The starting design was a 90-residue minibinder that laid two helices against the bacterial protein KorC, mostly along a helical surface near the start of the target's chain.

The target: MSENNTEVIRGLIEAGTFNGYTLVNGEDWQKPTPQEIELVRALIPMTDIQLANRLDVDERTIRKWKSGQTRMVYTTWCCLCWLAGLGMPLDKIISG

The starting design: SKSEELFIEIQNLHKSAIKFMPLAKKAIREGKSYEALINVSRVLIILAENTKESLKEAKEEELGEEGIEIAKEALEIMNEALKLLKKALQ

Here is the predicted structure of the unmutated complex.
Amino acid sequence: MSENNTEVIRGLIEAGTFNGYTLVNGEDWQKPTPQEIELVRALIPMTDIQLANRLDVDERTIRKWKSGQTRMVYTTWCCLCWLAGLGMPLDKIISG
Amino acid sequence: SKSEELFIEIQNLHKSAIKFMPLAKKAIREGKSYEALINVSRVLIILAENTKESLKEAKEEELGEEGIEIAKEALEIMNEALKLLKKALQ
């Protein structure tokens, strides 16, 4: 896991550019914007082909996330966050 | 409204630029790995691209001088941070 990537995203959350409710359990989950998906994707050190193979999706699906043409499924999002070193949103329960 | 949402987006991008400059400097100062500095750079590139699109949209929506200047300042800060990171990656 990359502690640097967690710090980067935390900074974006504090600035209001990244919604922290994208990183929580599905009961409270808010869908990421295309920008948020692109930001998380940028933190994954894989080519689009490698990522597509890892997720068992067509490479075009990855590019369609950038354009907003394909909706993000929660479990796919969890995998992206985990691969980016941000932890697993599935395990995160909102706490005060 | 769409205009209100755009202005808020621009303000948040500006806040990100202001916060991200010291984050970039901190990463360089702490001697973060090559991969970590590359990741910070890739995030900054995305933010800069989004700021450029927001600036273009602000002009089209006639959002006013404040919105346009905030977006321009955000972009300048992000580009400066990228310049520092590129030097550190050499």

On the binder's first helix, Asn12 and Ser16 hydrogen-bonded to the target's loop at Gly16 and Thr17. Binder Phe20 rested on target Val8 and Leu12, while Lys19 and Lys26 formed salt bridges with target Glu14 and Glu7, respectively. From the second helix, Val43, Ile46 and Leu47 covered a hydrophobic patch made of the target's Val8, Leu12, Leu39 and Leu43.

All structures and binding outcomes here came from computer prediction, and none was measured. Each variant was built on the best design up to that point, called the baseline, and compared with it. Substitutions always refer to the binder.

The first variant changed lysine 19 to leucine and asparagine 39 to aspartate, and was predicted to be very harmful. Lys19 had paired with target Glu14, while Asn39, on the second helix, had hydrogen-bonded to target Asn5 and touched Leu43. Leucine cannot form a salt bridge, and aspartate trades a hydrogen-bond donor for a negative charge. Either change could have been responsible, and the variant had no reliable placement on the target to inspect.

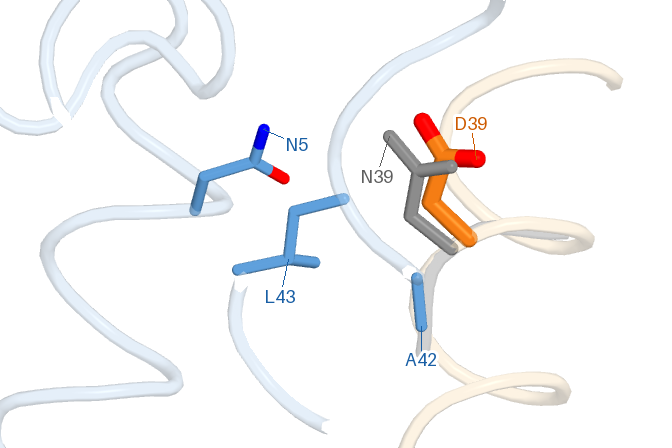
Asparagine 39 to aspartate, overlaid on the earlier design's pose near target Asn5, Ala42 and Leu43, with the old side chain gray, the new one orange and target residues blue. Dashes in these pictures mark polar contacts in a single prediction; the text counts only contacts that most of the models share.

Changing lysine 19 to serine on its own was inferior by the score, and the binder's position again became uncertain. Serine is short and uncharged, so it could presumably replace neither the salt bridge to target Glu14 nor the packing of lysine's long stem against that residue.

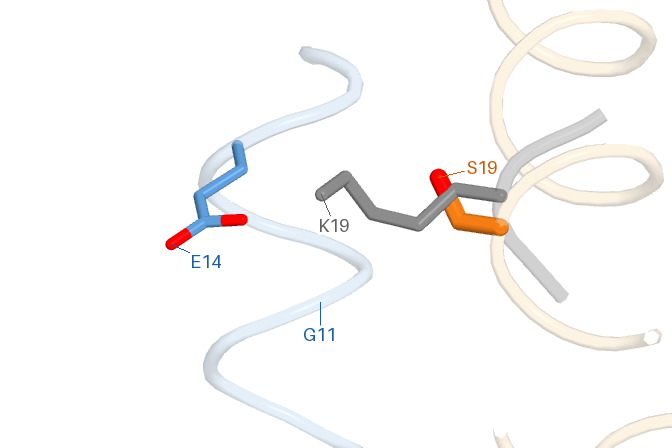
Lysine 19 to serine, with target Gly11 and Glu14.

With lysine 26 changed to arginine, the modelled interface deteriorated sharply. The lysine, farther along the first helix, had formed a salt bridge with target Glu7. Arginine keeps the charge but carries it on a broader, flat group, which may have fitted poorly. No dependable pose emerged to confirm that.

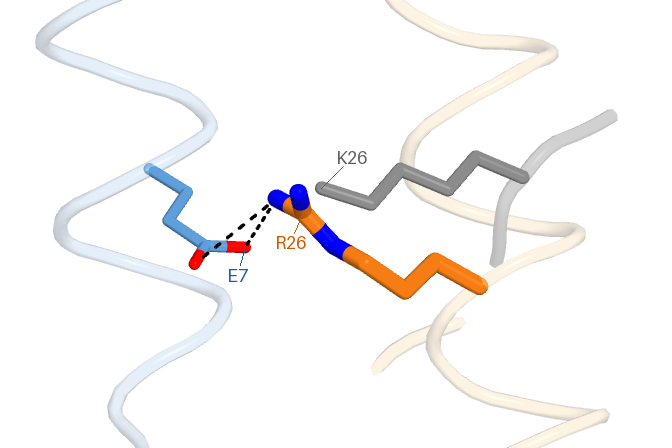
Lysine 26 to arginine, with target Glu7.

Next, glutamate 35 to glutamine was predicted to be very helpful. The glutamate, on the second helix, had only grazed target Pro45, whereas glutamine settled against it. Binder Leu23 also gained contact with target Val8. The two side chains are nearly the same shape, so a neutral amide probably lay more comfortably against the nonpolar proline ring than a charge that needs surrounding water. This variant became the baseline.

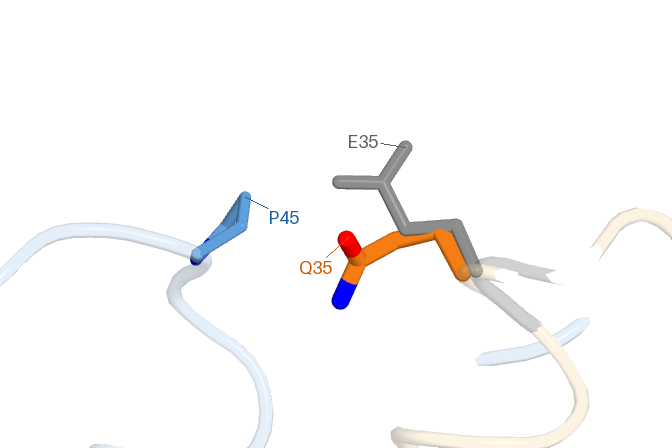
Glutamate 35 to glutamine, with target Pro45.

Lysine 19 to arginine, together with isoleucine 46 to leucine, proved inferior by the score. In the baseline, Lys19 lay along target Gly11, Glu14 and Ala15; arginine kept the salt bridge and the Gly11 contact but lost the other packing. Ile46 had rested on target Glu38 and Leu39, while leucine found no consistent partner.

The binder also shifted, gaining contacts with target Ala42 and Leu43 but losing those with Leu12 (from Phe20), Pro45 (from Gln35) and Asn5 (from Asn39). Side-chain shape seemed to matter even with charge and hydrophobicity preserved, though the two effects could not be separated.

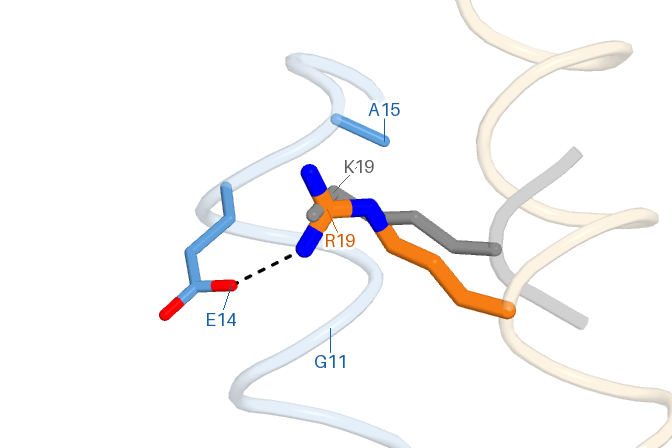
Lysine 19 to arginine, with target Gly11, Glu14 and Ala15.

Pairing phenylalanine 20 to tyrosine with glutamate 49 to lysine was predicted to do considerable harm. Tyrosine sat on target Val8 and Leu12 just as phenylalanine had. On the second helix, Lys49 replaced a repulsion from target Glu38 with a salt bridge. These contacts looked favorable and did not explain the result, although tyrosine's added hydroxyl may have been awkward in a hydrophobic site.

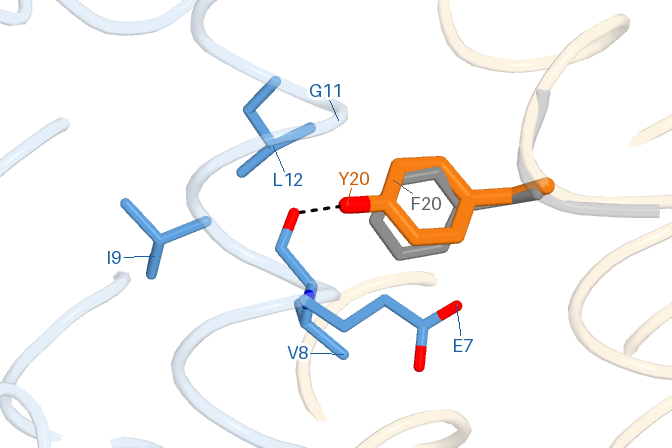
Phenylalanine 20 to tyrosine, with target Glu7, Val8, Ile9, Gly11 and Leu12.

The modelled interface deteriorated badly when lysine 26 to glycine was combined with leucine 47 to phenylalanine, and the binder could not be placed with confidence. Glycine removed the side chain that paired with target Glu7, and it also tends to weaken helices. Phenylalanine put a bulky ring where Leu47 had fitted against target Leu12. Both were plausible causes.

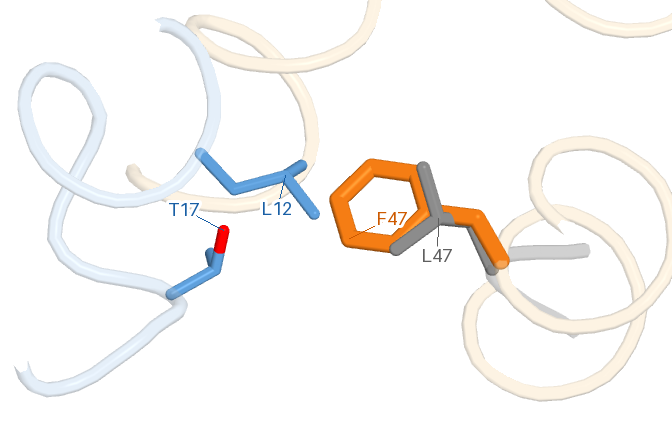
Leucine 47 to phenylalanine, with target Leu12 and Thr17.

Phenylalanine 20 to asparagine, made alone, was predicted to be harmful. Where the ring had covered target Val8 and Leu12, asparagine only brushed Leu12, and binder Leu23 lost its contact with Val8 too. Asparagine was probably too short to fill the space.

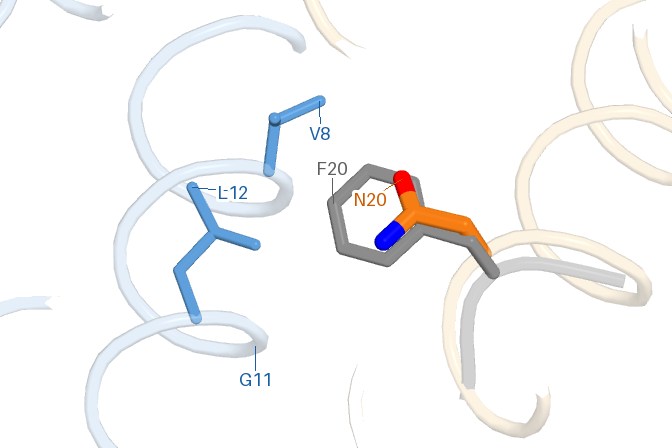
Phenylalanine 20 to asparagine, with target Val8, Gly11 and Leu12.

Another single substitution, isoleucine 46 to phenylalanine, was far inferior by the score and left no trustworthy pose. Isoleucine had nestled against target Glu38 and Leu39, and a rigid ring may have been too large there. Since leucine had also failed to hold those contacts, the site appeared to prefer isoleucine's particular branched shape.

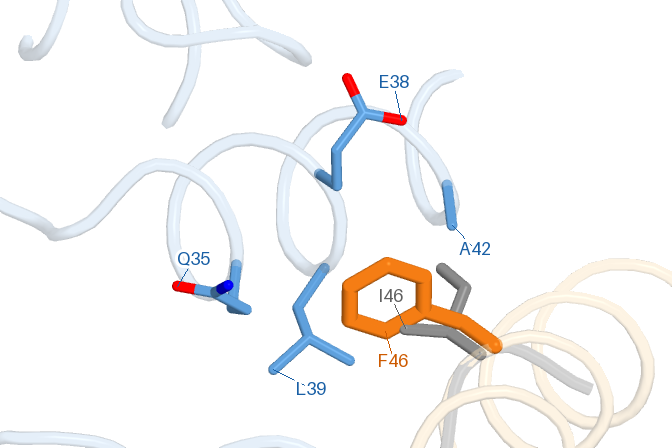
Isoleucine 46 to phenylalanine, with target Gln35, Glu38, Leu39 and Ala42.

Changing asparagine 12 to proline and lysine 19 to proline was predicted to be severely harmful, with no clear binding position remaining. Asn12 had hydrogen-bonded to the backbone of target Gly16, and Lys19 had supplied the salt bridge to Glu14. Proline can do neither job. It also lacks the backbone NH that a helix relies on, so the pair likely distorted the first helix.

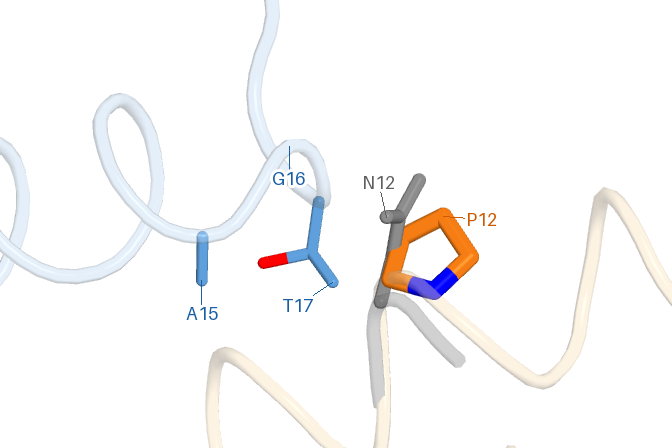
Asparagine 12 to proline, overlaid on the earlier design's pose near target Ala15, Gly16 and Thr17.

With alanine 36 to leucine and asparagine 50 to arginine, the modelled interface improved. Both positions lay on the second helix and kept their partners. Leu36 rested on target Asn4, though without the backbone hydrogen bond seen with alanine, and Arg50 lay against target Gln35 as asparagine had. The longer side chains may have covered those residues more fully, but the contacts gave no clear reason to credit either one. Both were carried into the new baseline.

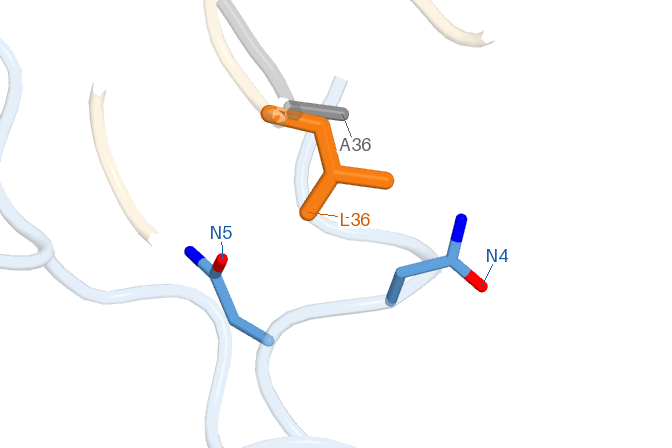
Alanine 36 to leucine, with target Asn4 and Asn5.

A variant carrying leucine 13 to alanine and phenylalanine 20 to histidine was inferior by the score. Position 13, on the first helix, only skimmed target Thr17 with either side chain. Histidine hydrogen-bonded to the backbone of target Val8 and touched Gly11 and Leu12, giving up phenylalanine's packing on Val8. Elsewhere, binder Asn12 gained a backbone hydrogen bond to Thr17, and Lys19 lost contact with Ala15. The added hydrogen bonds were not enough, and the cost could have come from either substitution.

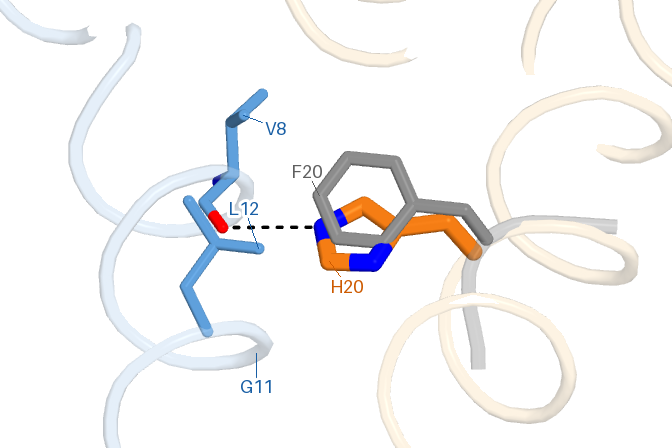
Phenylalanine 20 to histidine, with target Val8, Gly11 and Leu12.

Lysine 32 to threonine was predicted to be harmless but brought no gain, so the baseline stayed. This binder loop position went from a glancing contact with target Asn4 to no regular contact, suggesting that it contributed little. Binder Lys19 also slipped off target Ala15, and Val43 off Val8, without apparent cost.

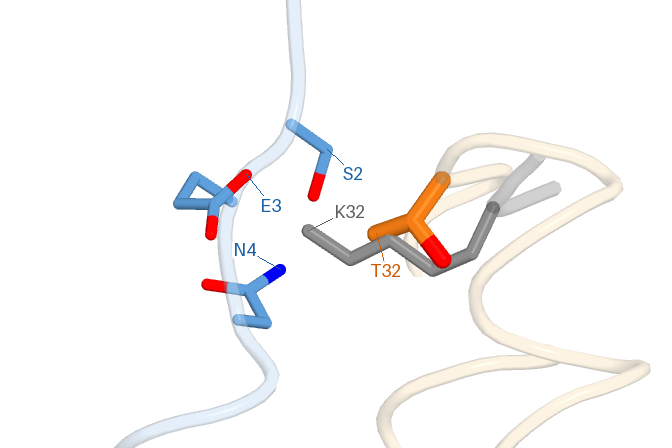
Lysine 32 to threonine, with target Ser2, Glu3 and Asn4.

Phenylalanine 20 to glutamine, combined with valine 40 to isoleucine, was superior by the score. Glutamine gave up the ring's packing on target Val8 but hydrogen-bonded to that residue's backbone and stayed against Leu12. Position 40, on the second helix, only grazed Val8 before and after, and binder Lys19 lost its contact with target Ala15.

Glutamine is one carbon longer than asparagine, which may have let it reach both partners. Histidine had made the same hydrogen bond in an inferior variant, however, so that bond alone did not account for the gain. Glutamine's flexibility or isoleucine's extra bulk may have mattered. The pair became part of the baseline.

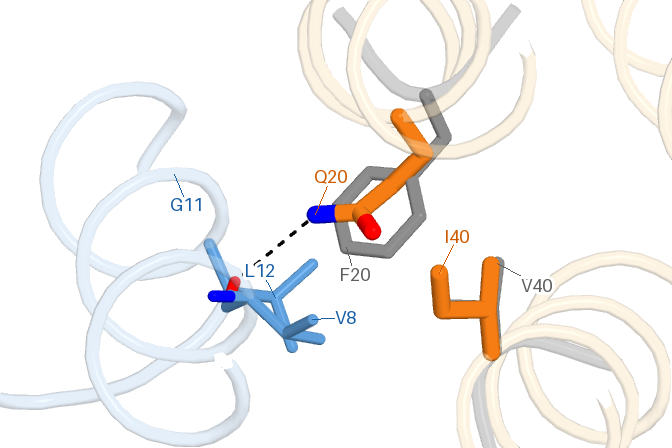
Phenylalanine 20 to glutamine and valine 40 to isoleucine, with target Val8, Gly11 and Leu12.

Glutamate 49 to lysine, this time alone, left the modelled interface about as good as before and was not kept. It removed the negative charge near target Glu38, but the lysine made no lasting contact, so that repulsion was probably minor. This also cast suspicion on Tyr20 in the earlier pairing, although the baseline had changed since then.

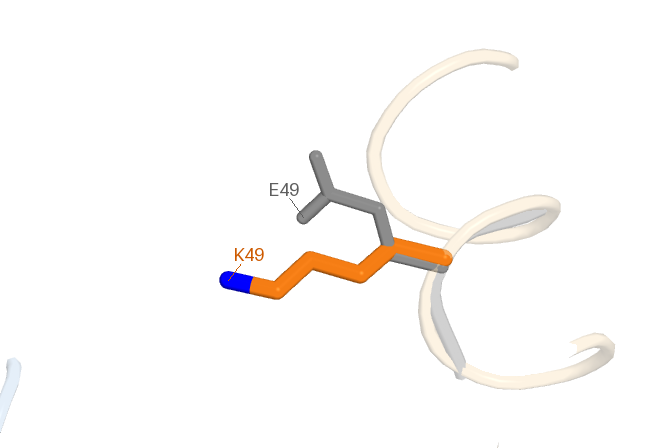
Glutamate 49 to lysine, with no target residue close enough to be drawn.

Leucine 36 to valine with leucine 47 to proline was predicted to be highly harmful, and the pose became unreliable. The leucines had rested on target Asn4 and Leu12, respectively. Valine has less reach and suits helices less well, while proline could both remove hydrophobic packing and kink the second helix. Proline was the likelier cause, but neither substitution was tested alone.

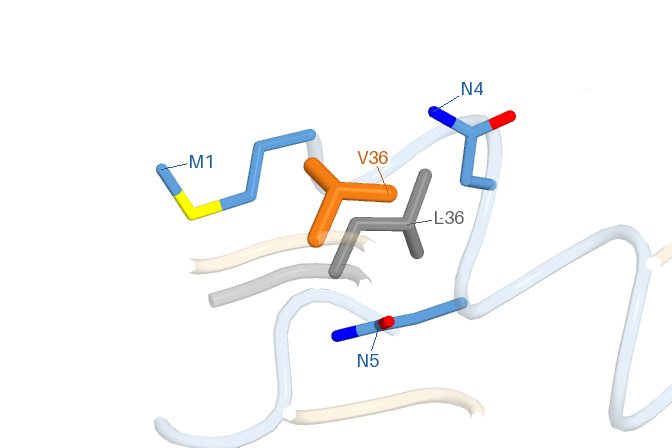
Leucine 36 to valine, with target Met1, Asn4 and Asn5.

Isoleucine 18 to leucine and leucine 63 to valine were together predicted to be harmless, with no benefit. Neither position, one on the first helix and one in a loop, engaged the target before or after. Binder Glu49 no longer sat close to target Glu38, again without a payoff, and the baseline stood.

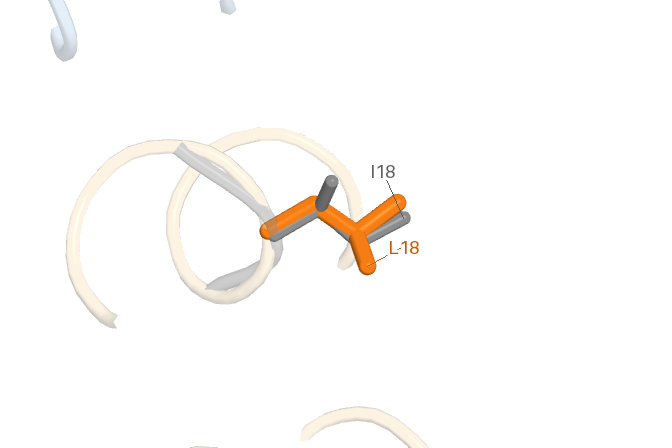
Isoleucine 18 to leucine, with no target residue near enough to show.

Changing tyrosine 34 to arginine was about level by the score and was not adopted. Although it lay on the second helix beside interface positions, neither side chain held a contact with the target, which probably explained why such different chemistry was tolerated.

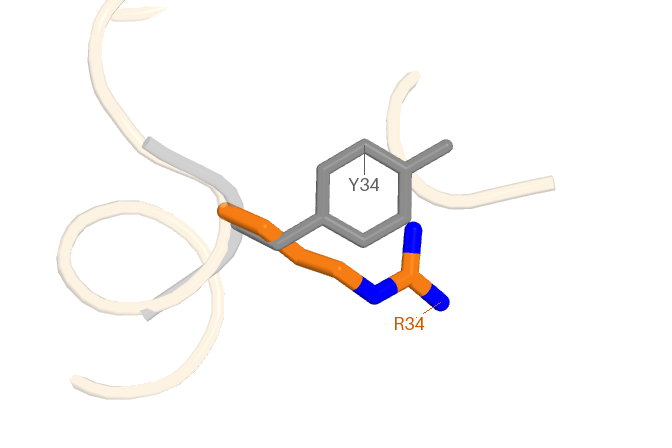
Tyrosine 34 to arginine, with no target residue within drawing range.

When glutamate 49 to lysine was combined with glycine 64 to serine, the modelled interface neither improved nor deteriorated appreciably. Lysine again removed the like-charge pairing with target Glu38 without finding a partner, and loop position 64 stayed clear of the target with either residue. The baseline was retained.

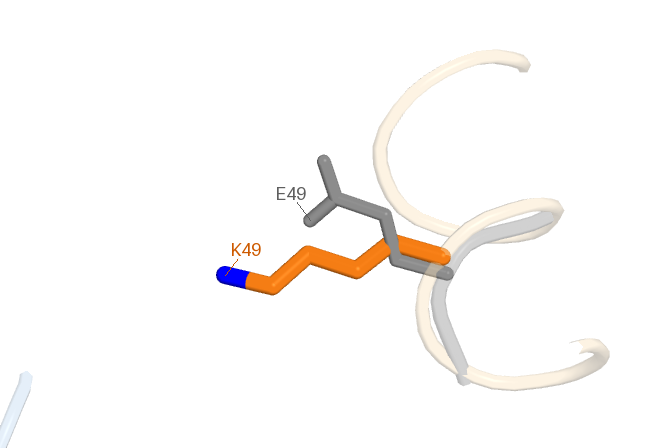
Glutamate 49 to lysine, shown without target residues because none is close enough.

The best design overall was therefore the one that had acquired Gln20 and Ile40, on top of Gln35, Leu36 and Arg50. It was far superior to the starting design by the score, and its interface was predicted with confidence.

The final design: SKSEELFIEIQNLHKSAIKQMPLAKKAIREGKSYQLLINISRVLIILAERTKESLKEAKEEELGEEGIEIAKEALEIMNEALKLLKKALQ

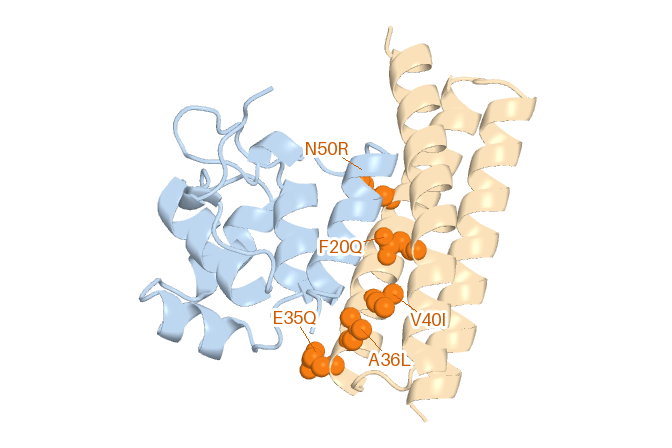
The whole final complex, with the target pale blue, the binder pale orange and side chains that differ from the start as orange spheres.

Taken together, the predictions favored a binder with closely fitting aliphatic side chains at the center: Val43 on target Val8 and Leu43, Ile46 on Glu38 and Leu39, and Leu47 on Leu12. On the first helix, they favored keeping lysine at 19, opposite target Glu14, and at 26, although the latter's salt bridge to Glu7 was not among the final contacts. Binder Asn12, Ser16 and Asn39 supplied hydrogen bonds to target Gly16, Thr17 and Asn5 in both the starting and final models.

The clearest predicted gain came from a neutral glutamine at binder position 35, against target Pro45. The other gains came in pairs: Leu36 and Arg50, reaching target Asn4 and Gln35, and Gln20 and Ile40, with the glutamine spanning target Leu12 and the backbone of Val8.

The predictions argued against an aromatic ring at 46, a short side chain at 19 or 20, and arginine at 26. From paired substitutions, they also cautioned against tyrosine at 20, phenylalanine at 47 and proline in either contact helix. Reversing the charge at 49 or editing positions away from the target offered no predicted advantage.